# Fitting a Nanobody to a Bacillaceae Ferredoxin

The nanobody in this series covers a surface of a Bacillaceae ferredoxin made mostly of loops. Proline, methionine and several glycines form a largely nonpolar patch, with acidic residues and lysines nearby.

Target sequence: MVYQIHIGGEIFSCGESVDLLKAARSHQVKIPYGCANGGCGMCKVKIQKGEYKIGLCSKGALSDEERQQGYVLACKTYPLSHLIGDLVE

Starting nanobody sequence: QLQLVESGGGLVQAGGSLRLSCTASGSAFLMGWFRQGPGKEREFVASIFVRRGSTYYADSVKGRFTISRDNAKNTLYLQMNSLKSEDTAVYYCAANSRTSSGDVEEHWGKGTRVTVSS

This is the structural model for those sequences.
Amino acid sequence: MVYQIHIGGEIFSCGESVDLLKAARSHQVKIPYGCANGGCGMCKVKIQKGEYKIGLCSKGALSDEERQQGYVLACKTYPLSHLIGDLVE
Amino acid sequence: QLQLVESGGGLVQAGGSLRLSCTASGSAFLMGWFRQGPGKEREFVASIFVRRGSTYYADSVKGRFTISRDNAKNTLYLQMNSLKSEDTAVYYCAANSRTSSGDVEEHWGKGTRVTVSS
Repeated sequence: MVYQIHIGGEIFSCGESVDLLKAARSHQVKIPYGCANGGCGMCKVKIQKGEYKIGLCSKGALSDEERQQGYVLACKTYPLSHLIGDLVE
Repeated sequence: QLQLVESGGGLVQAGGSLRLSCTASGSAFLMGWFRQGPGKEREFVASIFVRRGSTYYADSVKGRFTISRDNAKNTLYLQMNSLKSEDTAVYYCAANSRTSSGDVEEHWGKGTRVTVSS
């Protein structure tokens, strides 16, 4: 399945087997990133609406509390529906 | 155009310390340090979200390096302690800003060289 992703006013398509950061980069959407492997927090976004799954992330990069509040790392997040979210500042 | 100017690099013995500085000419919402060692790809070192103050570190530098910011001077710091030969690299300051239309821009400094001798 391919879904539409809305983050910070940017819109891009993302297949369910592709992480949000990779999909954004392939559509020239500039989500900040550092390591792109779940070890840094630079690609952090907050998902407001939709379903997703999260791959392995360090707790230093994405804490348990942040996960419960809808924060994810774009480099380790895969959509299961259309998503609406925002960049972290 | 946001300008980033690094300083503080140099030659230091293993076990020593250095502090890197990066002065920004404008506002950013996210700032960080990256480094590129000889024959290696550029890698993430540390970052800070300017408003939240949240900090993040690569595993290889946790407990040894500290990122911080002086808001009044618009200056980013990297305190590097317990330096190892593996820390030898050119260190780059990076920042993300938003335009008035909400687009995200990425900015890089020219880098400062750190050499750790054994």

Every structure and outcome here is a computed view of the interface, and none comes from an experiment. Residues are numbered sequentially along each chain, without an antibody scheme. Each trial makes one substitution in the parent, meaning the best design so far.

## Trial 1: Position 29

Q: Binder Phe29, in the CDR1 loop, rests against target Pro32 and Glu89. What's the predicted binding verdict on phenylalanine 29 to threonine?

A: Unfavorable: weaker predicted binding, so the parent stays. The variant has no reliable modelled placement. A small, polar threonine probably cannot fill the space the ring leaves.

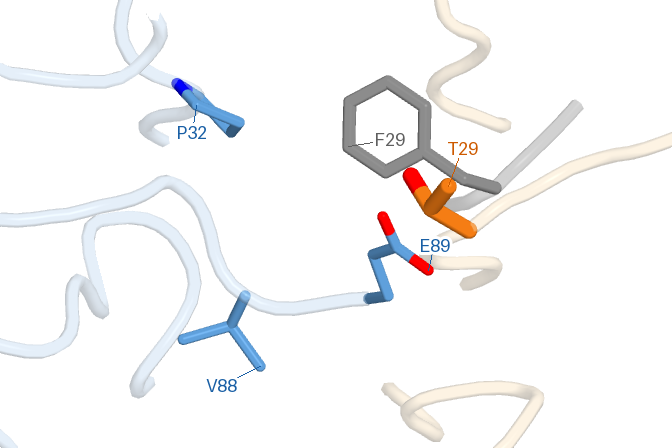
Phenylalanine 29 to threonine, with the old side chain gray, the new one orange, and target Pro32, Val88 and Glu89 blue. Only one of the repeated predictions is pictured each time, with dashes for its possible hydrogen bonds; the discussion ignores those that don't recur across predictions.

## Trial 2: Position 29

Q: Binder phenylalanine 29 to leucine replaces the same ring beside target Pro32 and Glu89. Gain, loss, or wash?

A: A predicted loss, and Phe29 stays. The binding geometry is uncertain. Leucine is hydrophobic too, which suggests that shape matters here as well as nonpolar character.

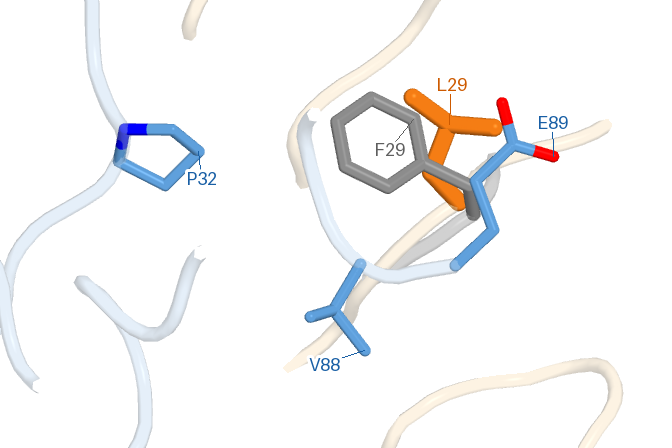
Phenylalanine 29 to leucine, overlaid on the parent's pose, with target Pro32, Val88 and Glu89.

## Trial 3: Position 49

Q: Binder Phe49, in CDR2, contacts target Gly41, Met42, Val88 and Glu89. Any binding penalty from phenylalanine 49 to isoleucine?

A: Yes, a penalty is predicted, and the parent stands. No dependable complex emerges. The flat ring spans two stretches of the target chain, which a shorter, branched side chain may struggle to do.

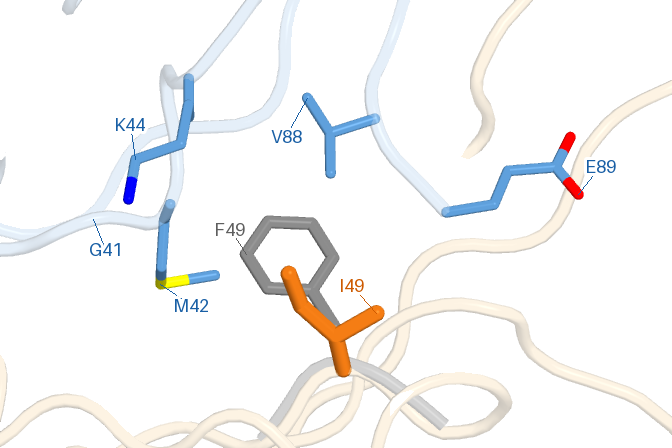
Phenylalanine 49 to isoleucine, overlaid on the parent's pose, with target Gly41, Met42, Val88 and Glu89.

## Trial 4: Position 96

Q: Binder Asn96, in CDR3, touches target Pro32. Does asparagine 96 to phenylalanine enhance predicted affinity over the parent?

A: Yes, predicted affinity is greatly enhanced, and this variant becomes the parent. Phe96 reaches both Pro32 and Met42 on the target, and binder Val104 now also meets Pro32. The ring probably buries this nonpolar patch better than a small, polar amide can.

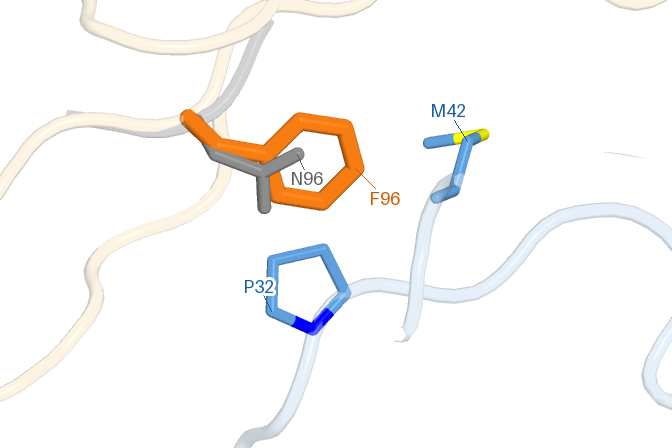
Asparagine 96 to phenylalanine, with target Pro32 and Met42.

## Trial 5: Position 96

Q: Binder Phe96 lies against target Pro32 and Met42. What's the verdict on phenylalanine 96 to valine?

A: Unfavorable: much weaker predicted binding, so Phe96 is kept. The variant cannot be placed with confidence. Valine is nonpolar but likely too short to cover both target residues.

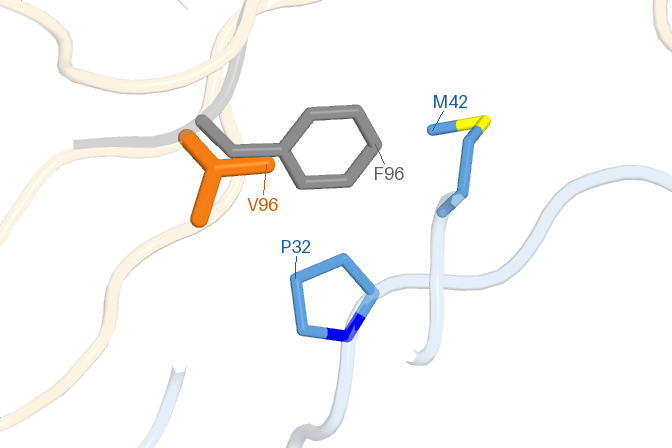
Phenylalanine 96 to valine, with target Pro32 and Met42.

## Trial 6: Position 30

Q: Binder Leu30, in CDR1, also touches target Pro32 and Met42. Quick check on leucine 30 to tryptophan: gain, loss, or wash?

A: A large predicted loss, and Leu30 remains. There is no trustworthy pose to inspect, but the bulky indole may crowd a patch that several binder side chains already share.

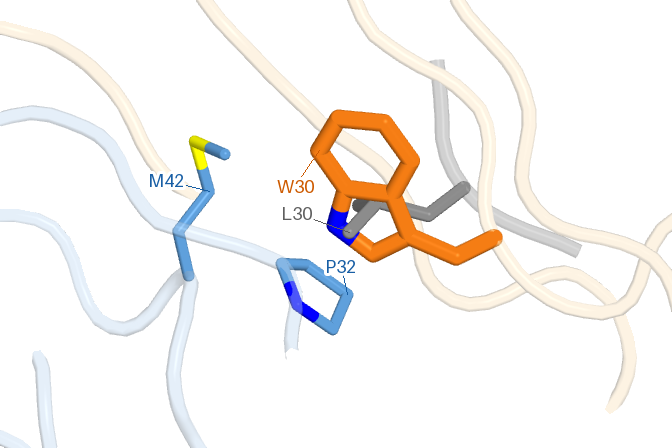
Leucine 30 to tryptophan, with target Pro32 and Met42.

## Trial 7: Position 49

Q: Binder Phe49 spans target Gly41, Met42, Val88 and Glu89. Any binding penalty from phenylalanine 49 to methionine?

A: Yes, a computed penalty, so the parent is unchanged. Met49 keeps target Val88 and reaches Lys44, but loses Gly41, Met42 and Glu89. A flexible chain seems a poor substitute for the ring's broad face.

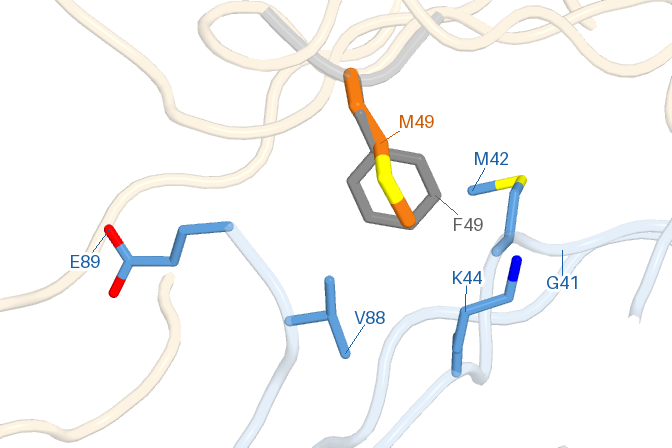
Phenylalanine 49 to methionine, with target Gly41, Met42, Lys44, Val88 and Glu89.

## Trial 8: Position 98

Q: In the parent's CDR3, Arg98 forms salt bridges with target Asp86 and Glu89 and leans on Leu87. Does arginine 98 to lysine enhance predicted affinity?

A: No, predicted affinity is diminished, and Arg98 stays. Lys98 touches target Leu87 and Glu89 and keeps the Glu89 salt bridge, but loses the one to Asp86. Arginine's wider charged group probably serves two carboxylates better than lysine's single amine.

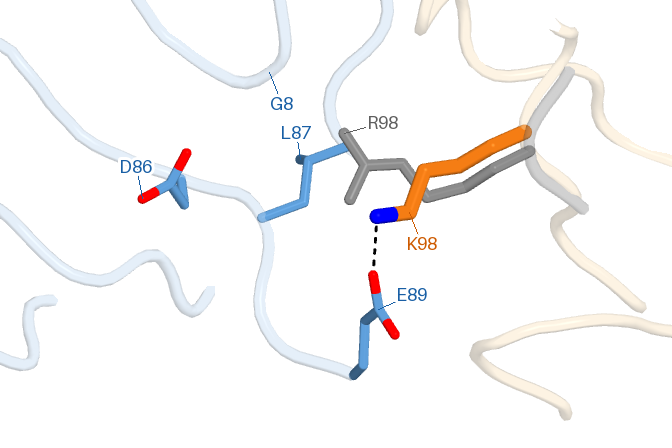
Arginine 98 to lysine, with target Gly8, Asp86, Leu87 and Glu89.

## Trial 9: Position 98

Q: Binder Arg98 pairs with target Asp86 and Glu89 and touches Leu87. What's the verdict on arginine 98 to glutamate?

A: Unfavorable: far weaker predicted binding, and the parent is retained. The modelled arrangement is unreliable, but reversing the charge likely turns attraction to two acidic residues into repulsion.

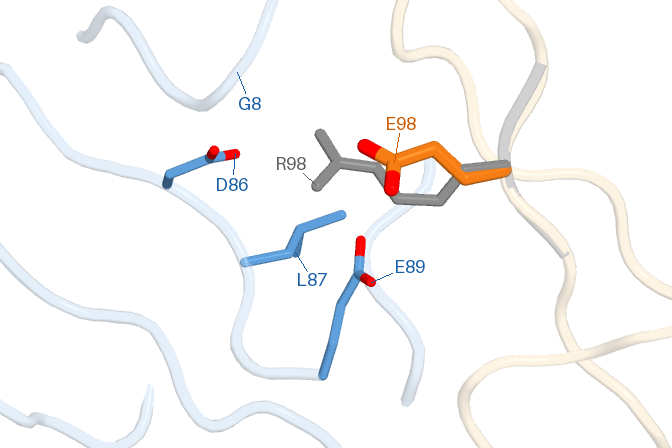
Arginine 98 to glutamate, overlaid on the parent's pose, with target Asp86, Leu87 and Glu89.

## Trial 10: Position 29

Q: Binder Phe29 contacts target Pro32 and Glu89. Is phenylalanine 29 to tryptophan a gain, a loss, or a wash?

A: A predicted loss, so Phe29 stays. Trp29 keeps both contacts and adds target Leu87 and Val88, while binder Arg51 stops packing against Glu89. The larger ring may disturb its neighbors more than the added contact repays.

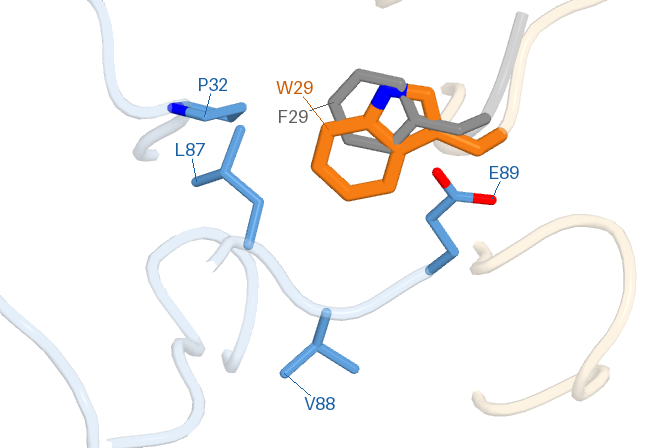
Phenylalanine 29 to tryptophan, with target Pro32, Leu87, Val88 and Glu89.

## Trial 11: Position 49

Q: Binder Phe49 sits against target Gly41, Met42, Val88 and Glu89. Any binding penalty from phenylalanine 49 to glycine?

A: Yes, a heavy predicted penalty, and the parent stands. No convincing pose is found. Removing the side chain probably leaves a cavity and may loosen the binder's backbone.

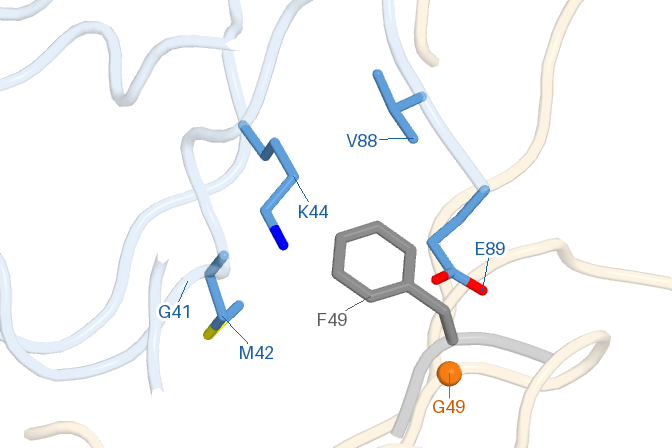
Phenylalanine 49 to glycine, with target Gly41, Met42, Val88 and Glu89.

## Trial 12: Position 96

Q: Binder Phe96 covers target Pro32 and Met42. Does phenylalanine 96 to tyrosine enhance modelled affinity over the parent?

A: Yes, modelled affinity is enhanced, and Tyr96 is carried forward. The ring keeps both contacts, and binder Glu106 gains a salt bridge with target Lys30. Tyrosine may subtly reposition CDR3, although the contacts show no direct role for its hydroxyl.

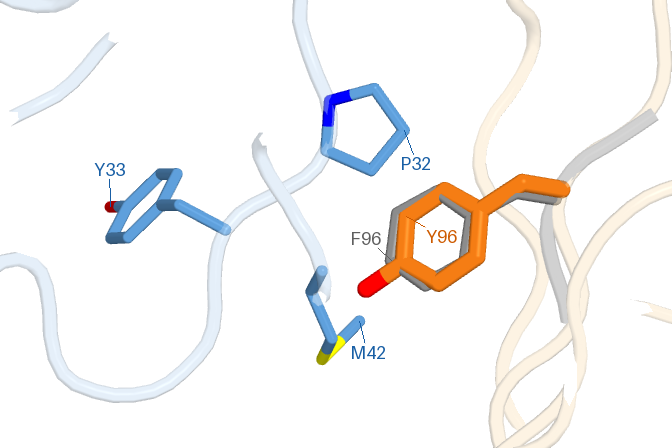
Phenylalanine 96 to tyrosine, with target Pro32, Tyr33 and Met42.

## Trial 13: Position 29

Q: In the new parent, Phe29 still meets target Pro32 and Glu89. What's the verdict on phenylalanine 29 to asparagine?

A: Unfavorable: much weaker predicted binding, so Phe29 remains. Asn29 only grazes target Glu89. Binder Phe49 and Arg52 no longer pack against that residue, and Arg52 loses its backbone hydrogen bond to it. The ring may help seat the target's terminal glutamate among these partners.

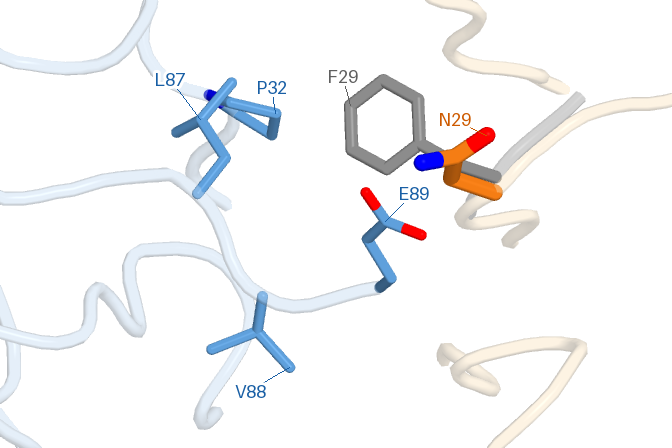
Phenylalanine 29 to asparagine, with target Pro32, Leu87, Val88 and Glu89.

## Trial 14: Position 103

Q: Binder Asp103, in CDR3, lies close to target Glu10. Quick check on aspartate 103 to lysine: gain, loss, or wash?

A: A predicted gain, and Lys103 joins the parent. It rests against target Glu10 without a modelled salt bridge. The likely benefit is relief of repulsion between two negative charges.

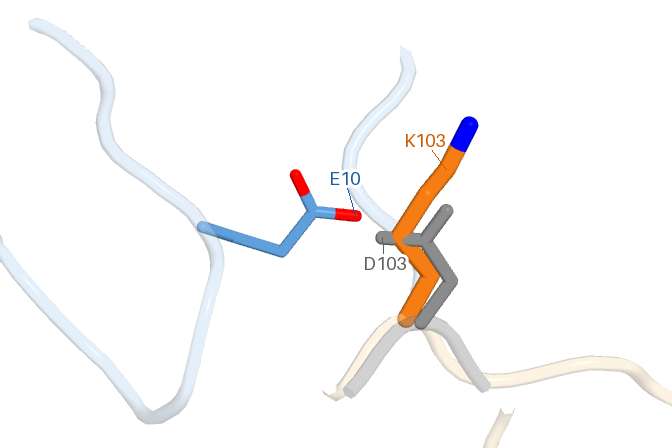
Aspartate 103 to lysine, with target Glu10.

## Trial 15: Position 49

Q: Binder Phe49 touches target Gly41, Met42, Val88 and Glu89. Any binding penalty from phenylalanine 49 to valine?

A: Yes, a penalty is expected, and Phe49 is kept. Val49 reaches only target Glu89. Binder Phe29 picks up target Leu87, but binder Arg51 loses its packing and salt bridge with Glu89, and Arg52 its backbone hydrogen bond. Valine appears too small to bridge the two target segments.

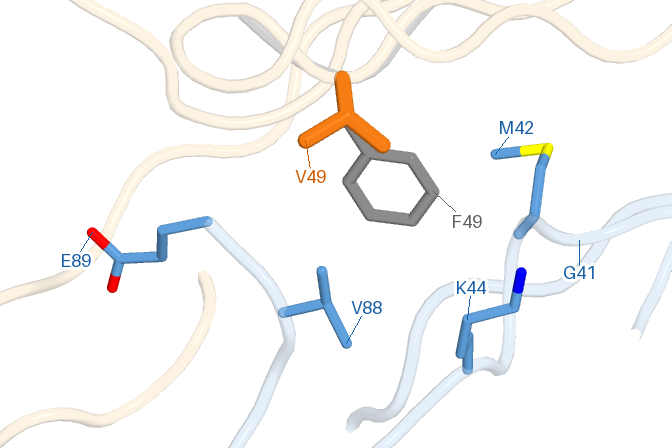
Phenylalanine 49 to valine, with target Gly41, Met42, Val88 and Glu89.

## Trial 16: Position 29

Q: Binder Phe29 lies against target Pro32 and Glu89. Does phenylalanine 29 to tyrosine enhance predicted affinity?

A: No, predicted affinity is comparable, and the parent stays. Tyr29 keeps target Glu89 but loses Pro32. Binder Arg98 gains packing against Glu89, while Arg51 loses its packing and salt bridge there and Arg52 its backbone hydrogen bond. These shifts do not readily explain the tie, though a ring of similar size may be enough.

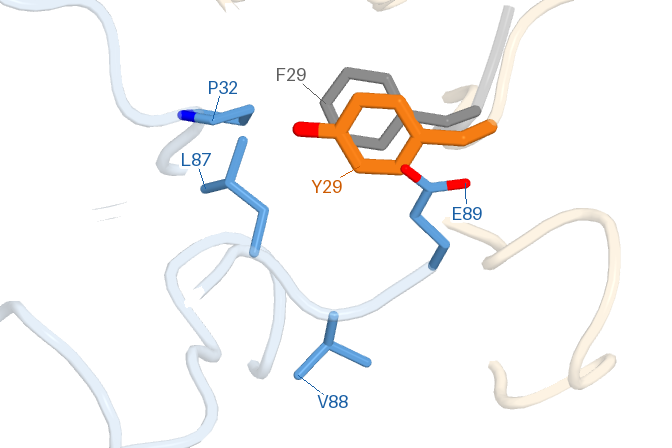
Phenylalanine 29 to tyrosine, with target Pro32, Leu87, Val88 and Glu89.

## What this target wants from a binder

The best design is the variant from trial 14, which differs from the start by asparagine 96 to tyrosine and aspartate 103 to lysine. Its predicted binding is far better than the start's, and its interface is modelled with confidence.

Final nanobody sequence: QLQLVESGGGLVQAGGSLRLSCTASGSAFLMGWFRQGPGKEREFVASIFVRRGSTYYADSVKGRFTISRDNAKNTLYLQMNSLKSEDTAVYYCAAYSRTSSGKVEEHWGKGTRVTVSS

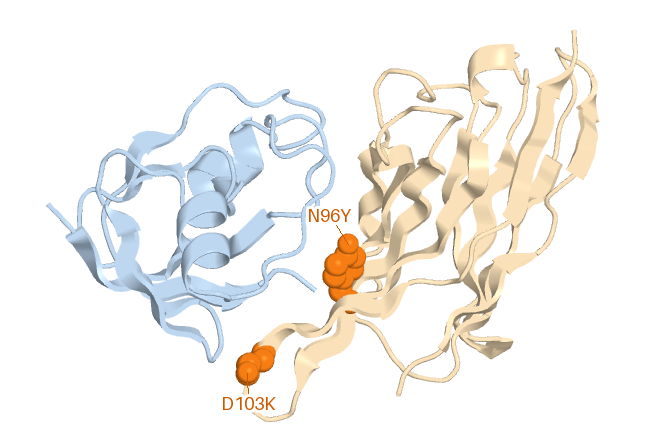
The final complex, with the target pale blue, the binder pale orange, and the substituted side chains Tyr96 and Lys103 as orange spheres.

The predictions favor close-fitting nonpolar cover over target Pro32 and Met42. Binder position 96 does best with an aromatic ring, tyrosine ahead of phenylalanine, alongside leucine at 30. Position 49 favors phenylalanine over every replacement tried, and position 29 suits phenylalanine or tyrosine. Binder Phe34, Phe44 and Tyr56 also cover the glycine-rich loop, though no trial varies them.

Around that patch, the predictions favor positive charge facing the target's acids: arginine at binder position 98 for Asp86 and Glu89, and lysine at 103 beside Glu10. Binder Arg51 and Arg52, also unvaried, form salt bridges with target Glu89 and Glu66, respectively.

The choices to avoid, by these predictions, are small or nonaromatic side chains at binder positions 29, 49 and 96, tryptophan at 29 or 30, and negative charge at 98 or 103.